Client: The target is the bacterial arsenate reductase ArsC: MQVLFICTGNSARSQISEGVLRSKAGNMVDVYSGGTFPAKQVNPFAIKVMAENGIDISKHYPKSLDQYLNKEFDIIITTCDRAKQSCPIFPGNAIRYHWNLDDPAEVENEEERLLAFRKTFNEISKRVDDLMEVIRHLNSNKGKSQQEKPFLVLNSDES

The starting design is a 63-residue minibinder: DLKFILERFDPVSDLDKNLYAHMLMLQLMLERGSDDIESMIDDIKQITKLIPKSIKERKEAAQ

Here is the predicted structure of the unmutated complex.
């Protein structure tokens, strides 16, 4: 299972998302992140909030999406509206999610900015839990061959 | 009820896996009381788009 997180700078939201999913899922998934316009460095508040939660991303760096354009992903997640609009076409039939996350780096006051990063971490953690549940169900459905369930769903076109 | 549909849905193709994934994500967000309406609308939009394609694919496989 290959998962890609995308934001503009690849410095905060997508880096936190990558770190949280990798930490929780281990070898169940291969996790990547990239930016449509990569920043110079990972935001120090992202490194700090991740360290507060026992996750080391101090060696992470912002990456351009260009290195991933020929790679097939199972799941692609945009973490901001600007990245959703600028996202290039990837090969294959990836499941696509959009996480509308506020940019904690835009908070001007330094103490309030750290609180915003903690809030963003907590929101990302909830969404990663949802994502992990989806991943578990997709993996557990491999090898199931009961035909009755798909036919019942098709005959019950409820809207 | 999405729970009812999800319990009976067995995704056998990439298209069906995509449809299942969006239905399950929407259900999980609703269950935890998410206030991210934009994310839930995106899931609904994908579900609406994928259902006719799934029906078409299943009809073609039955030929």

Where do they meet?

Consultant: Every structure and outcome here is computed, with no experiment behind it. The binder's second helix lies across the target's Ile95 and Tyr97 strand and the helix carrying Asp130, Val134 and His137. Alongside, binder Arg32, Asp36 and Asp42 form salt bridges with target Asp130, Arg127 and Lys84, respectively.

Client: What does Asp10Glu do in the binder?

Consultant: Asp10 is a loop residue with no steady target contact. The swap is predicted to be tolerated. Glutamate keeps the charge and finds no lasting partner either, so the starting sequence remains the working design.

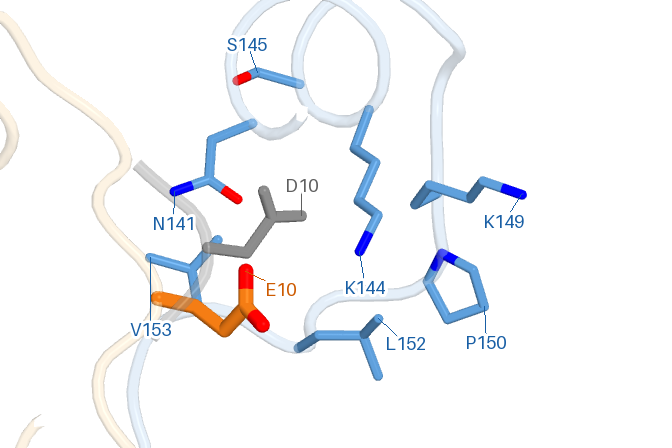
Asp10Glu near target Asn141, Lys144 and Lys149, with the old side chain gray, the new one orange and target residues blue. In every panel, a dashed line is a polar contact in that particular model; some don't hold up in repeat predictions, and the text doesn't count them.

Client: And Glu7Asp/Pro11Leu/Leu24Ile?

Consultant: Glu7, in the first helix, has no steady contact; loop residue Pro11 rests on target Asn141; and Leu24, in the second helix, meets target Val134 and His137. Predicted binding is reduced. Leu11 and Ile24 keep those partners, but the binder shifts, losing its contact from Asn18 to target Ile95 and its bridge to Lys84. Losing proline's rigidity or adding a branched side chain to the helix might be responsible. We drop the set.

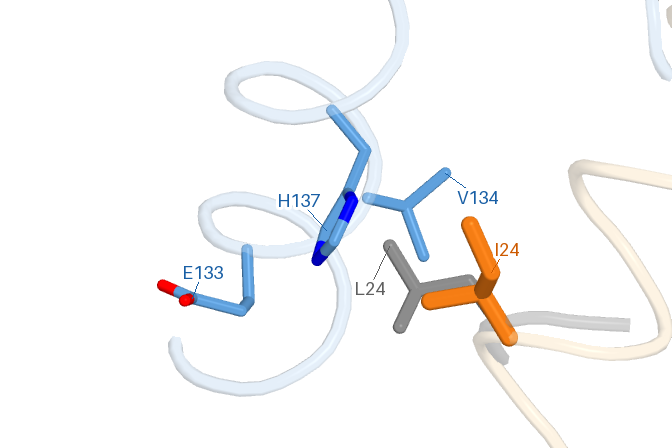
Leu24Ile beside target Glu133, Val134 and His137.

Client: What about Asp1Gln/Asp43Asn/Ser54Val?

Consultant: Asp43, in the third helix, grazes target Tyr97, while the other two have no steady contact. This combination is predicted to be advantageous and becomes the working design. The new residues touch no more than the old, though binder Ser39 gains a hydrogen bond to target Arg127. Shedding negative charge may help, but no single swap can take the credit.

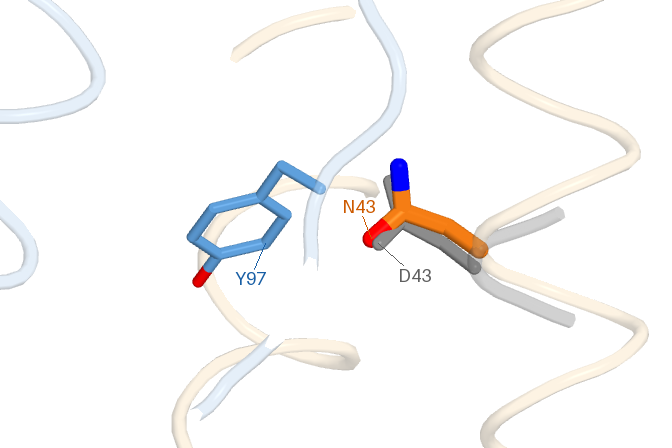
Asp43Asn beside target Tyr97.

Client: How does Lys17Arg/Met25Ala/Asn43Ala fare?

Consultant: Lys17 lightly touches target Ile95, Leu138 and Lys142, and Asn43 brushes Tyr97. Met25, in the second helix, nestles against target Tyr97, Asp130, Leu131 and Val134. The set is predicted to be severely damaging. Arg17 hydrogen-bonds to the target's Leu138 backbone, but Ala25 reaches only Tyr97, Ala43 loses touch, and the binder moves. A hollow where methionine sat is a plausible cause, so we keep the working design.

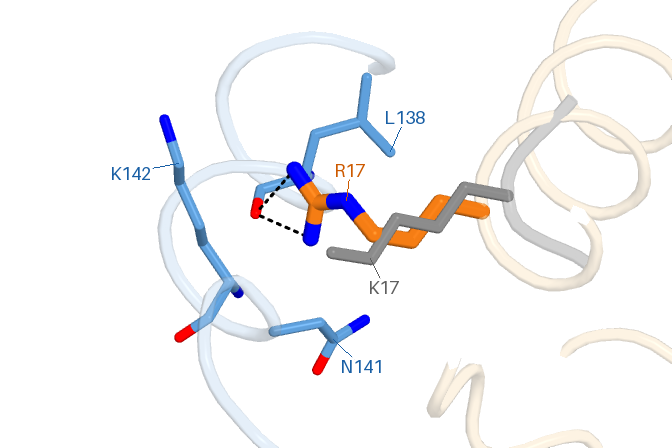
Lys17Arg beside target Leu138, Asn141 and Lys142.

Client: Glu38His?

Consultant: Glu38, in the third helix, hydrogen-bonds to target Asn100. Predicted binding is essentially unchanged. Histidine only grazes Asn100, suggesting that the bond contributes little. Glu38 stays.

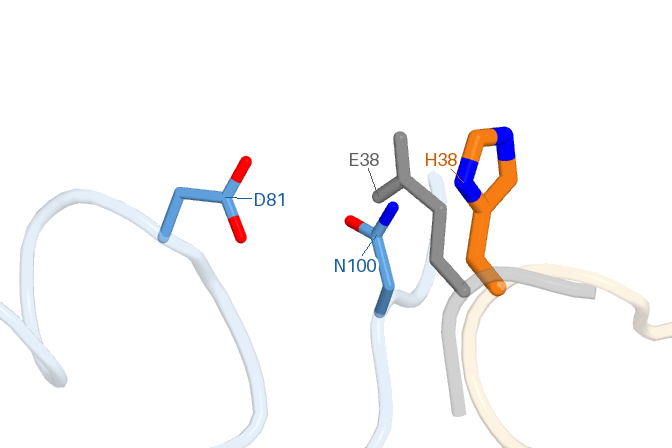
Glu38His near target Asp81 and Asn100.

Client: What happens with Arg8Leu/Ser39Arg/Gln46Arg?

Consultant: Arg8 has no steady contact. In the third helix, Ser39 hydrogen-bonds to target Arg127 and the His98 backbone, and Gln46 skims target Arg96. The swaps are predicted to impair binding and are discarded. The binder shifts and Ser39's bonds disappear. Arg46 bonds to the target's Arg96 backbone but sits near Lys84, while Arg39 presses against target Arg127, so repulsion between positive charges is a likely cost.

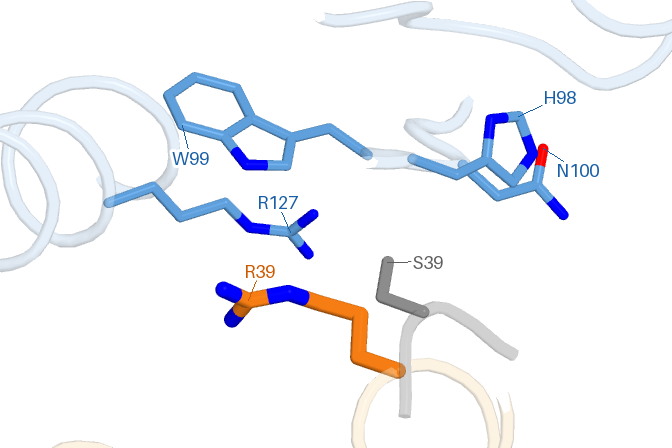
Ser39Arg among target His98, Trp99, Asn100 and Arg127.

Client: And Leu24Arg alone?

Consultant: Leu24 lies against target Val134 and His137. Arginine is predicted to be tolerated, leaving the working design as it is. It keeps Val134 and forms a salt bridge with target Glu133, but leaves His137, and binder Met25 slips off Val134 as the pose changes. The gain and losses may cancel.

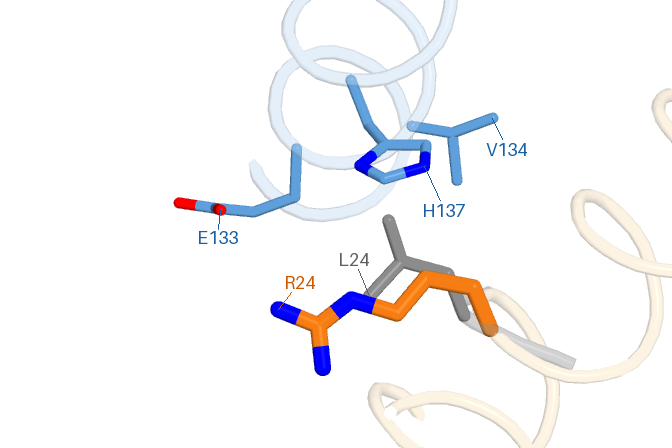
Leu24Arg beside target Glu133, Val134 and His137.

Client: What about His22Asn/Ile37Thr/Ile55Lys?

Consultant: His22, in the second helix, rests on target Ile95 and Tyr97; neither isoleucine has a steady target contact. Predicted binding falls, so these are left behind. The binder repositions, and Asn22 barely reaches that strand. Losing the ring may cost packing, though the polar replacements could also unsettle the binder's third helix.

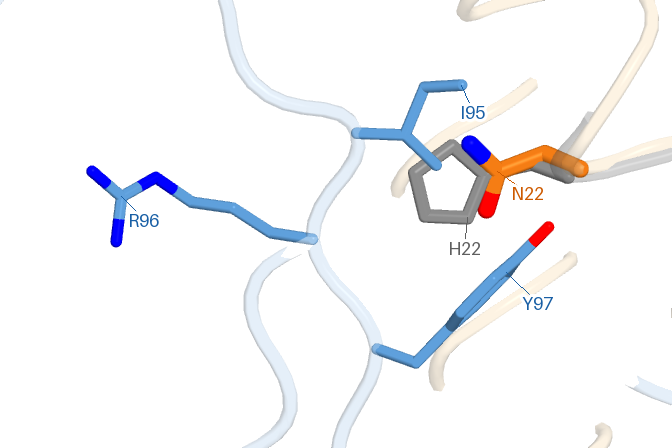
His22Asn beside target Ile95, Arg96 and Tyr97.

Client: Tyr20His/Ala21Val/Glu38Asn?

Consultant: Tyr20 leans on target His137, and Glu38 bonds to Asn100. Ala21 sits against target Ile95, with a backbone hydrogen bond to Tyr97. This design is predicted to bind much more poorly and is dropped. His20 bonds to target His137 and Val21 reaches Val134 and Leu138, but the Tyr97 bond goes, and binder Asn18 and His22 leave Ile95. Valine may wedge the helix off the strand, although its effect isn't isolated.

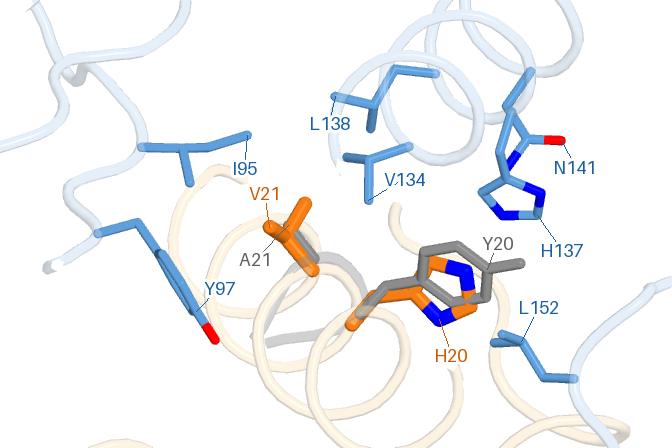
Ala21Val and Tyr20His near target Ile95, Tyr97, Val134, His137 and Leu138.

Client: What does Asp10Glu/Leu24Arg/Thr48Ile give?

Consultant: Asp10 and the third helix's Thr48 have no steady contact, and Leu24 meets target Val134 and His137. Predicted binding is improved, making this the working design. Arg24 again pairs with target Glu133. In a shifted pose, binder Asp14 bonds to target Asn93 and Tyr20 reaches Leu138, while Ile48 stays out of contact. The first two swaps were each neutral alone, so the gain may come from Ile48 or from the combination.

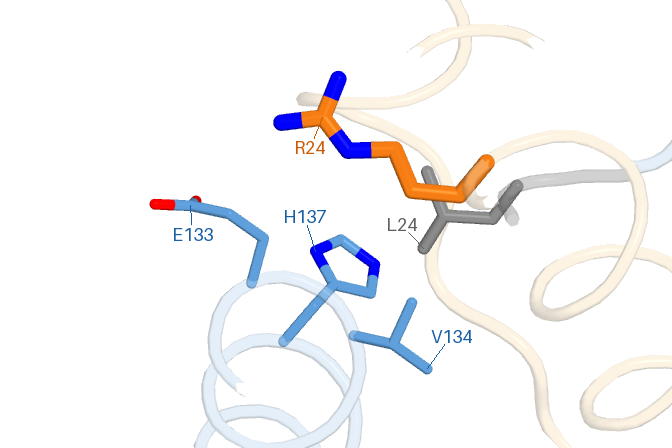
Leu24Arg beside target Glu133, Val134 and His137.

Client: And Asp16Glu?

Consultant: Asp16, early in the second helix, has no steady target contact. The swap is predicted to improve binding, and we carry it forward. Glu16 has no lasting partner either, so contacts don't explain the result. Glutamate favors helices more than aspartate does and may steady this one.

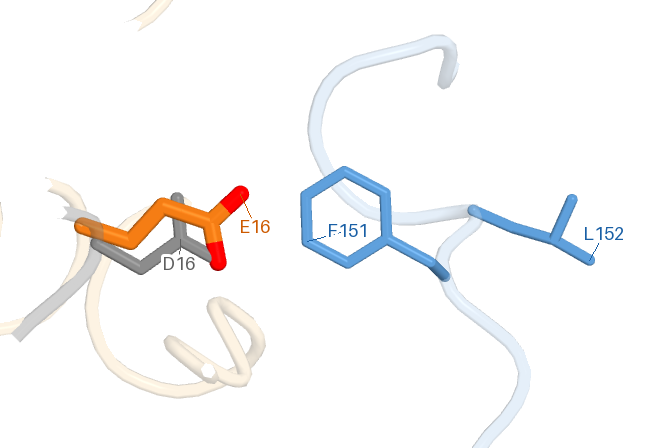
Asp16Glu near target Phe151 and Leu152.

Client: How about Tyr20Leu/Leu28Gln/Glu38Lys?

Consultant: Tyr20 now covers target Val134, His137 and Leu138. Leu28, further along the same helix, rests on target Asp130 and Glu133, and Glu38 bonds to Asn100 near Asp81. The trio is predicted to be highly damaging and is set aside. No reliable bound arrangement emerges, so new contacts can't be described. Giving up the aromatic ring and Leu28's nonpolar surface may undermine packing along the target helix.

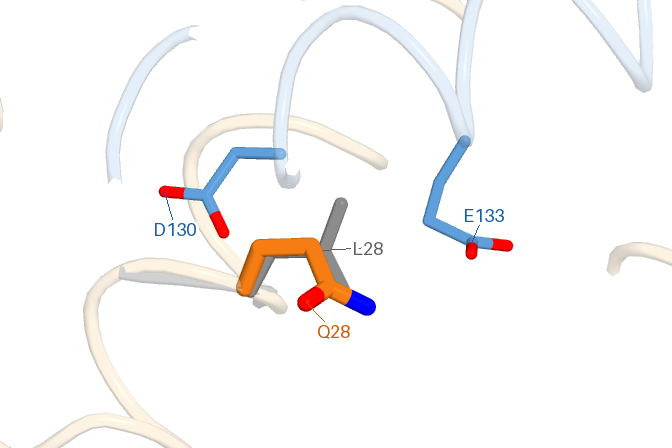
Leu28Gln near target Asp130 and Glu133, with the variant laid onto the earlier design's pose.

Client: Arg8Asn?

Consultant: Arg8, in the first helix, now forms a salt bridge with target Glu158. Predicted binding stays about level, and Arg8 is retained. Asparagine touches target Leu154 instead. The bridge is near the end of the target chain, where flexibility may limit its value.

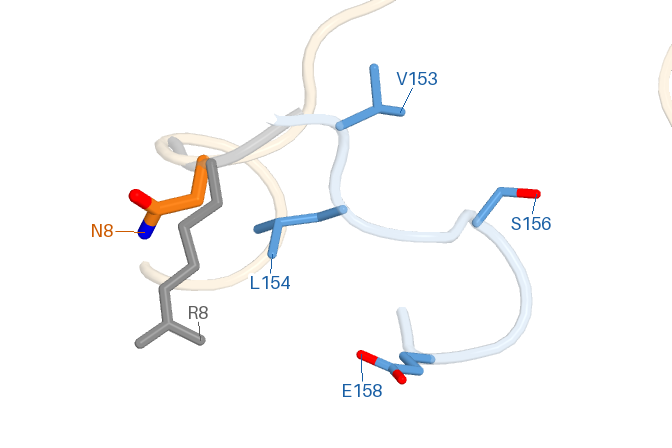
Arg8Asn near target Val153, Leu154, Ser156 and Glu158.

Client: What does Glu38Trp do?

Consultant: Glu38 bonds to target Asn100 but also lies near the like-charged Asp81. Tryptophan is predicted to be tolerated and isn't adopted. Like histidine, it merely brushes Asn100. Relief from repulsion may offset the lost bond, or the position may matter little.

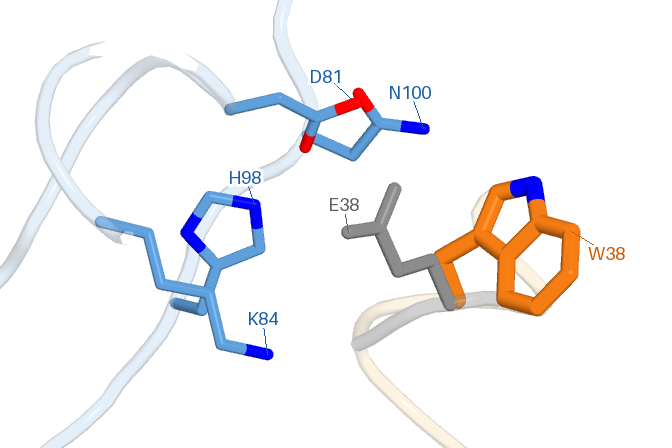
Glu38Trp near target Asp81, Lys84, His98 and Asn100.

Client: And Tyr20Lys/Asp36Val/Arg58Trp?

Consultant: Tyr20 spans target Val134, His137 and Leu138. Loop residue Asp36 pairs with target Arg127 and bonds to the Asn100 backbone, while Arg58 grazes Leu154. Predicted binding is sharply reduced, with no dependable pose, and the set is dropped. Valine cannot make aspartate's polar bonds, and lysine lacks tyrosine's broad face; either loss could matter.

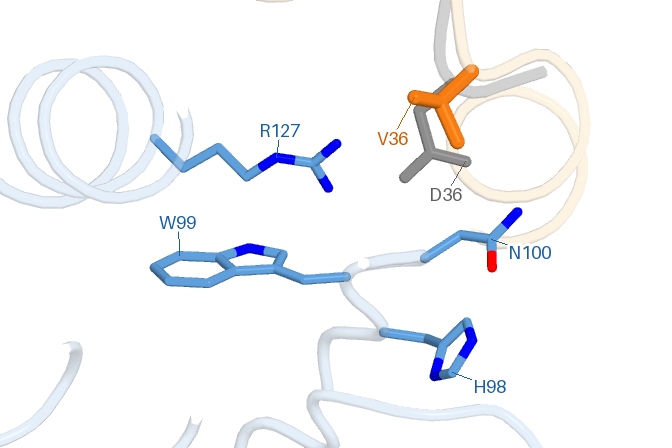
Asp36Val near target Asn100 and Arg127, with the variant laid onto the earlier design's pose.

Client: What about Phe9Ile/Arg24Lys/Ser39Thr?

Consultant: Loop residue Phe9 rests on target Leu154 and bonds through its backbone to His137. Arg24 pairs with target Glu133, and Ser39 bonds to the His98 backbone. These swaps are predicted to impair binding greatly and go no further. Both backbone bonds survive, but Ile9 misses Leu154, Lys24 lacks the bridge, and binder Asp36 loses its hold on target Asn100. Chemically mild swaps may add up to a substantial loss.

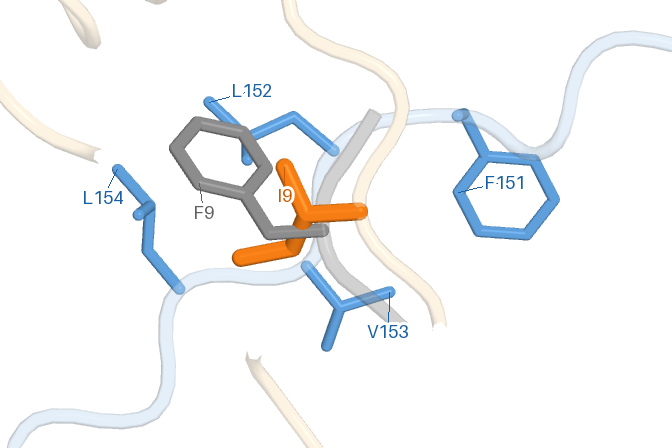
Phe9Ile near target Phe151, Leu152, Val153 and Leu154.

Client: Ile5Met?

Consultant: Ile5, in the first helix, has no steady target contact. The swap leaves predicted binding unchanged. Methionine is also nonpolar and likewise finds no partner, which probably explains why. Ile5 stays.

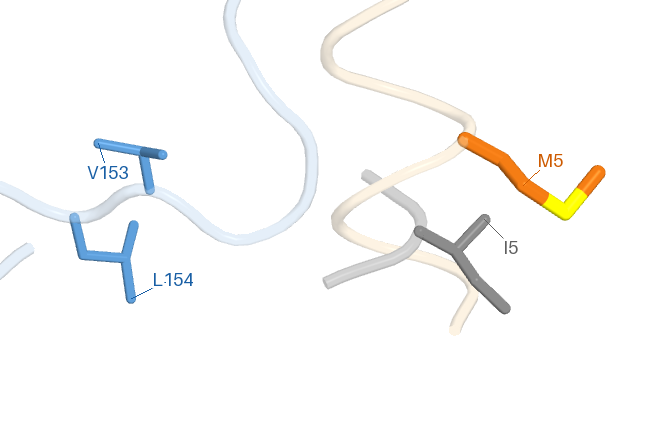
Ile5Met near target Val153 and Leu154.

Client: And Arg8Met?

Consultant: This replaces the partner of target Glu158. It is predicted to be tolerated, though not carried forward. Methionine makes no steady contact, again suggesting that the bridge is dispensable.

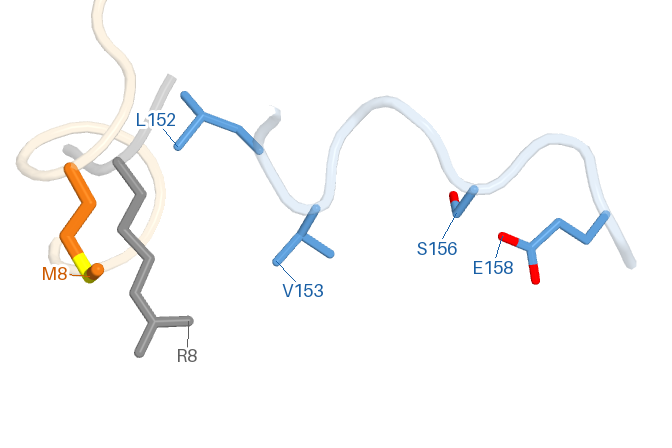
Arg8Met near target Leu152, Val153, Ser156 and Glu158.

Client: How does Glu7Asn/Arg8Trp/Glu38Leu fare?

Consultant: Glu7 skims target His137, Arg8 pairs with Glu158, and Glu38 bonds to Asn100. Predicted binding drops steeply, so the working design stands. Trp8 and Leu38 make no steady contact, and the binder shifts: Phe9, Asn18 and Tyr20 lose target His137, Ile95 and Val134, respectively. Positions 8 and 38 accept other swaps singly, so that rearrangement seems likelier to matter than their lost bonds.

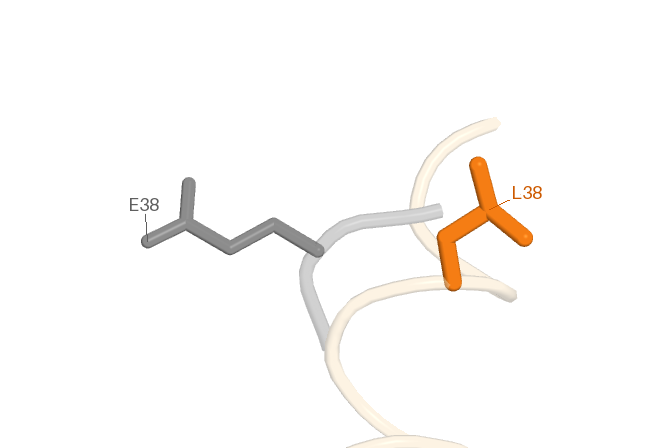
Glu38Leu, with the old binder laid onto the new pose and no target residue close enough to draw.

Client: Which design is best overall?

Consultant: The one carrying Asp1Gln/Asp10Glu/Asp16Glu/Leu24Arg/Asp43Asn/Thr48Ile/Ser54Val. Its predicted binding is far better than the start's, with a confidently modelled interface in which Glu10 also pairs with target Lys149. Its sequence is: QLKFILERFEPVSDLEKNLYAHMRMLQLMLERGSDDIESMIDNIKQIIKLIPKVIKERKEAAQ

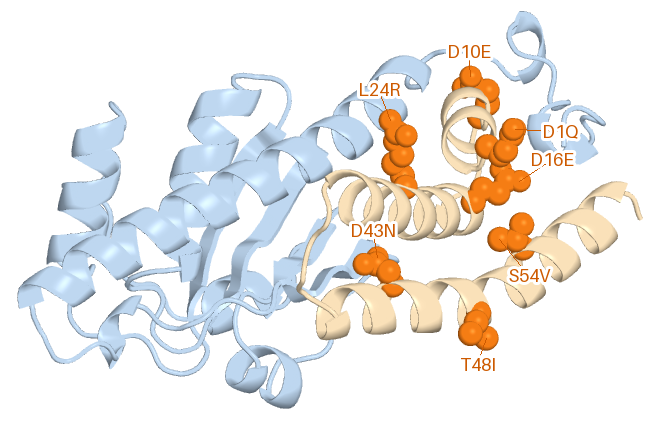
The whole final complex, with the target pale blue, the binder pale orange and side chains that differ from the start as orange spheres.

Client: So what does this target want from a binder?

Consultant: The predictions favor a helix fitted closely against target Ile95, Tyr97, Leu131, Val134, His137 and Leu138. On the binder, that means an aromatic ring at 20, a small residue at 21, histidine at 22 and substantial nonpolar side chains at 25 and 28, with Phe9 reaching target Leu154.

Around that patch they favor complementary polar groups: binder Arg24 toward target Glu133, although leucine does about as well, Arg32 toward Asp130, Asp36 toward Arg127, Asp42 toward Lys84, and a small Ser39 against the His98 backbone. Positions 5, 8 and 38 accept some variation, and helix-friendly Glu16 is favored even without a contact.

They argue against shrinking Met25, enlarging Ala21, replacing Tyr20, or placing positive charges beside target Arg127 and Lys84. Those warnings come from grouped swaps, so each remains an inference.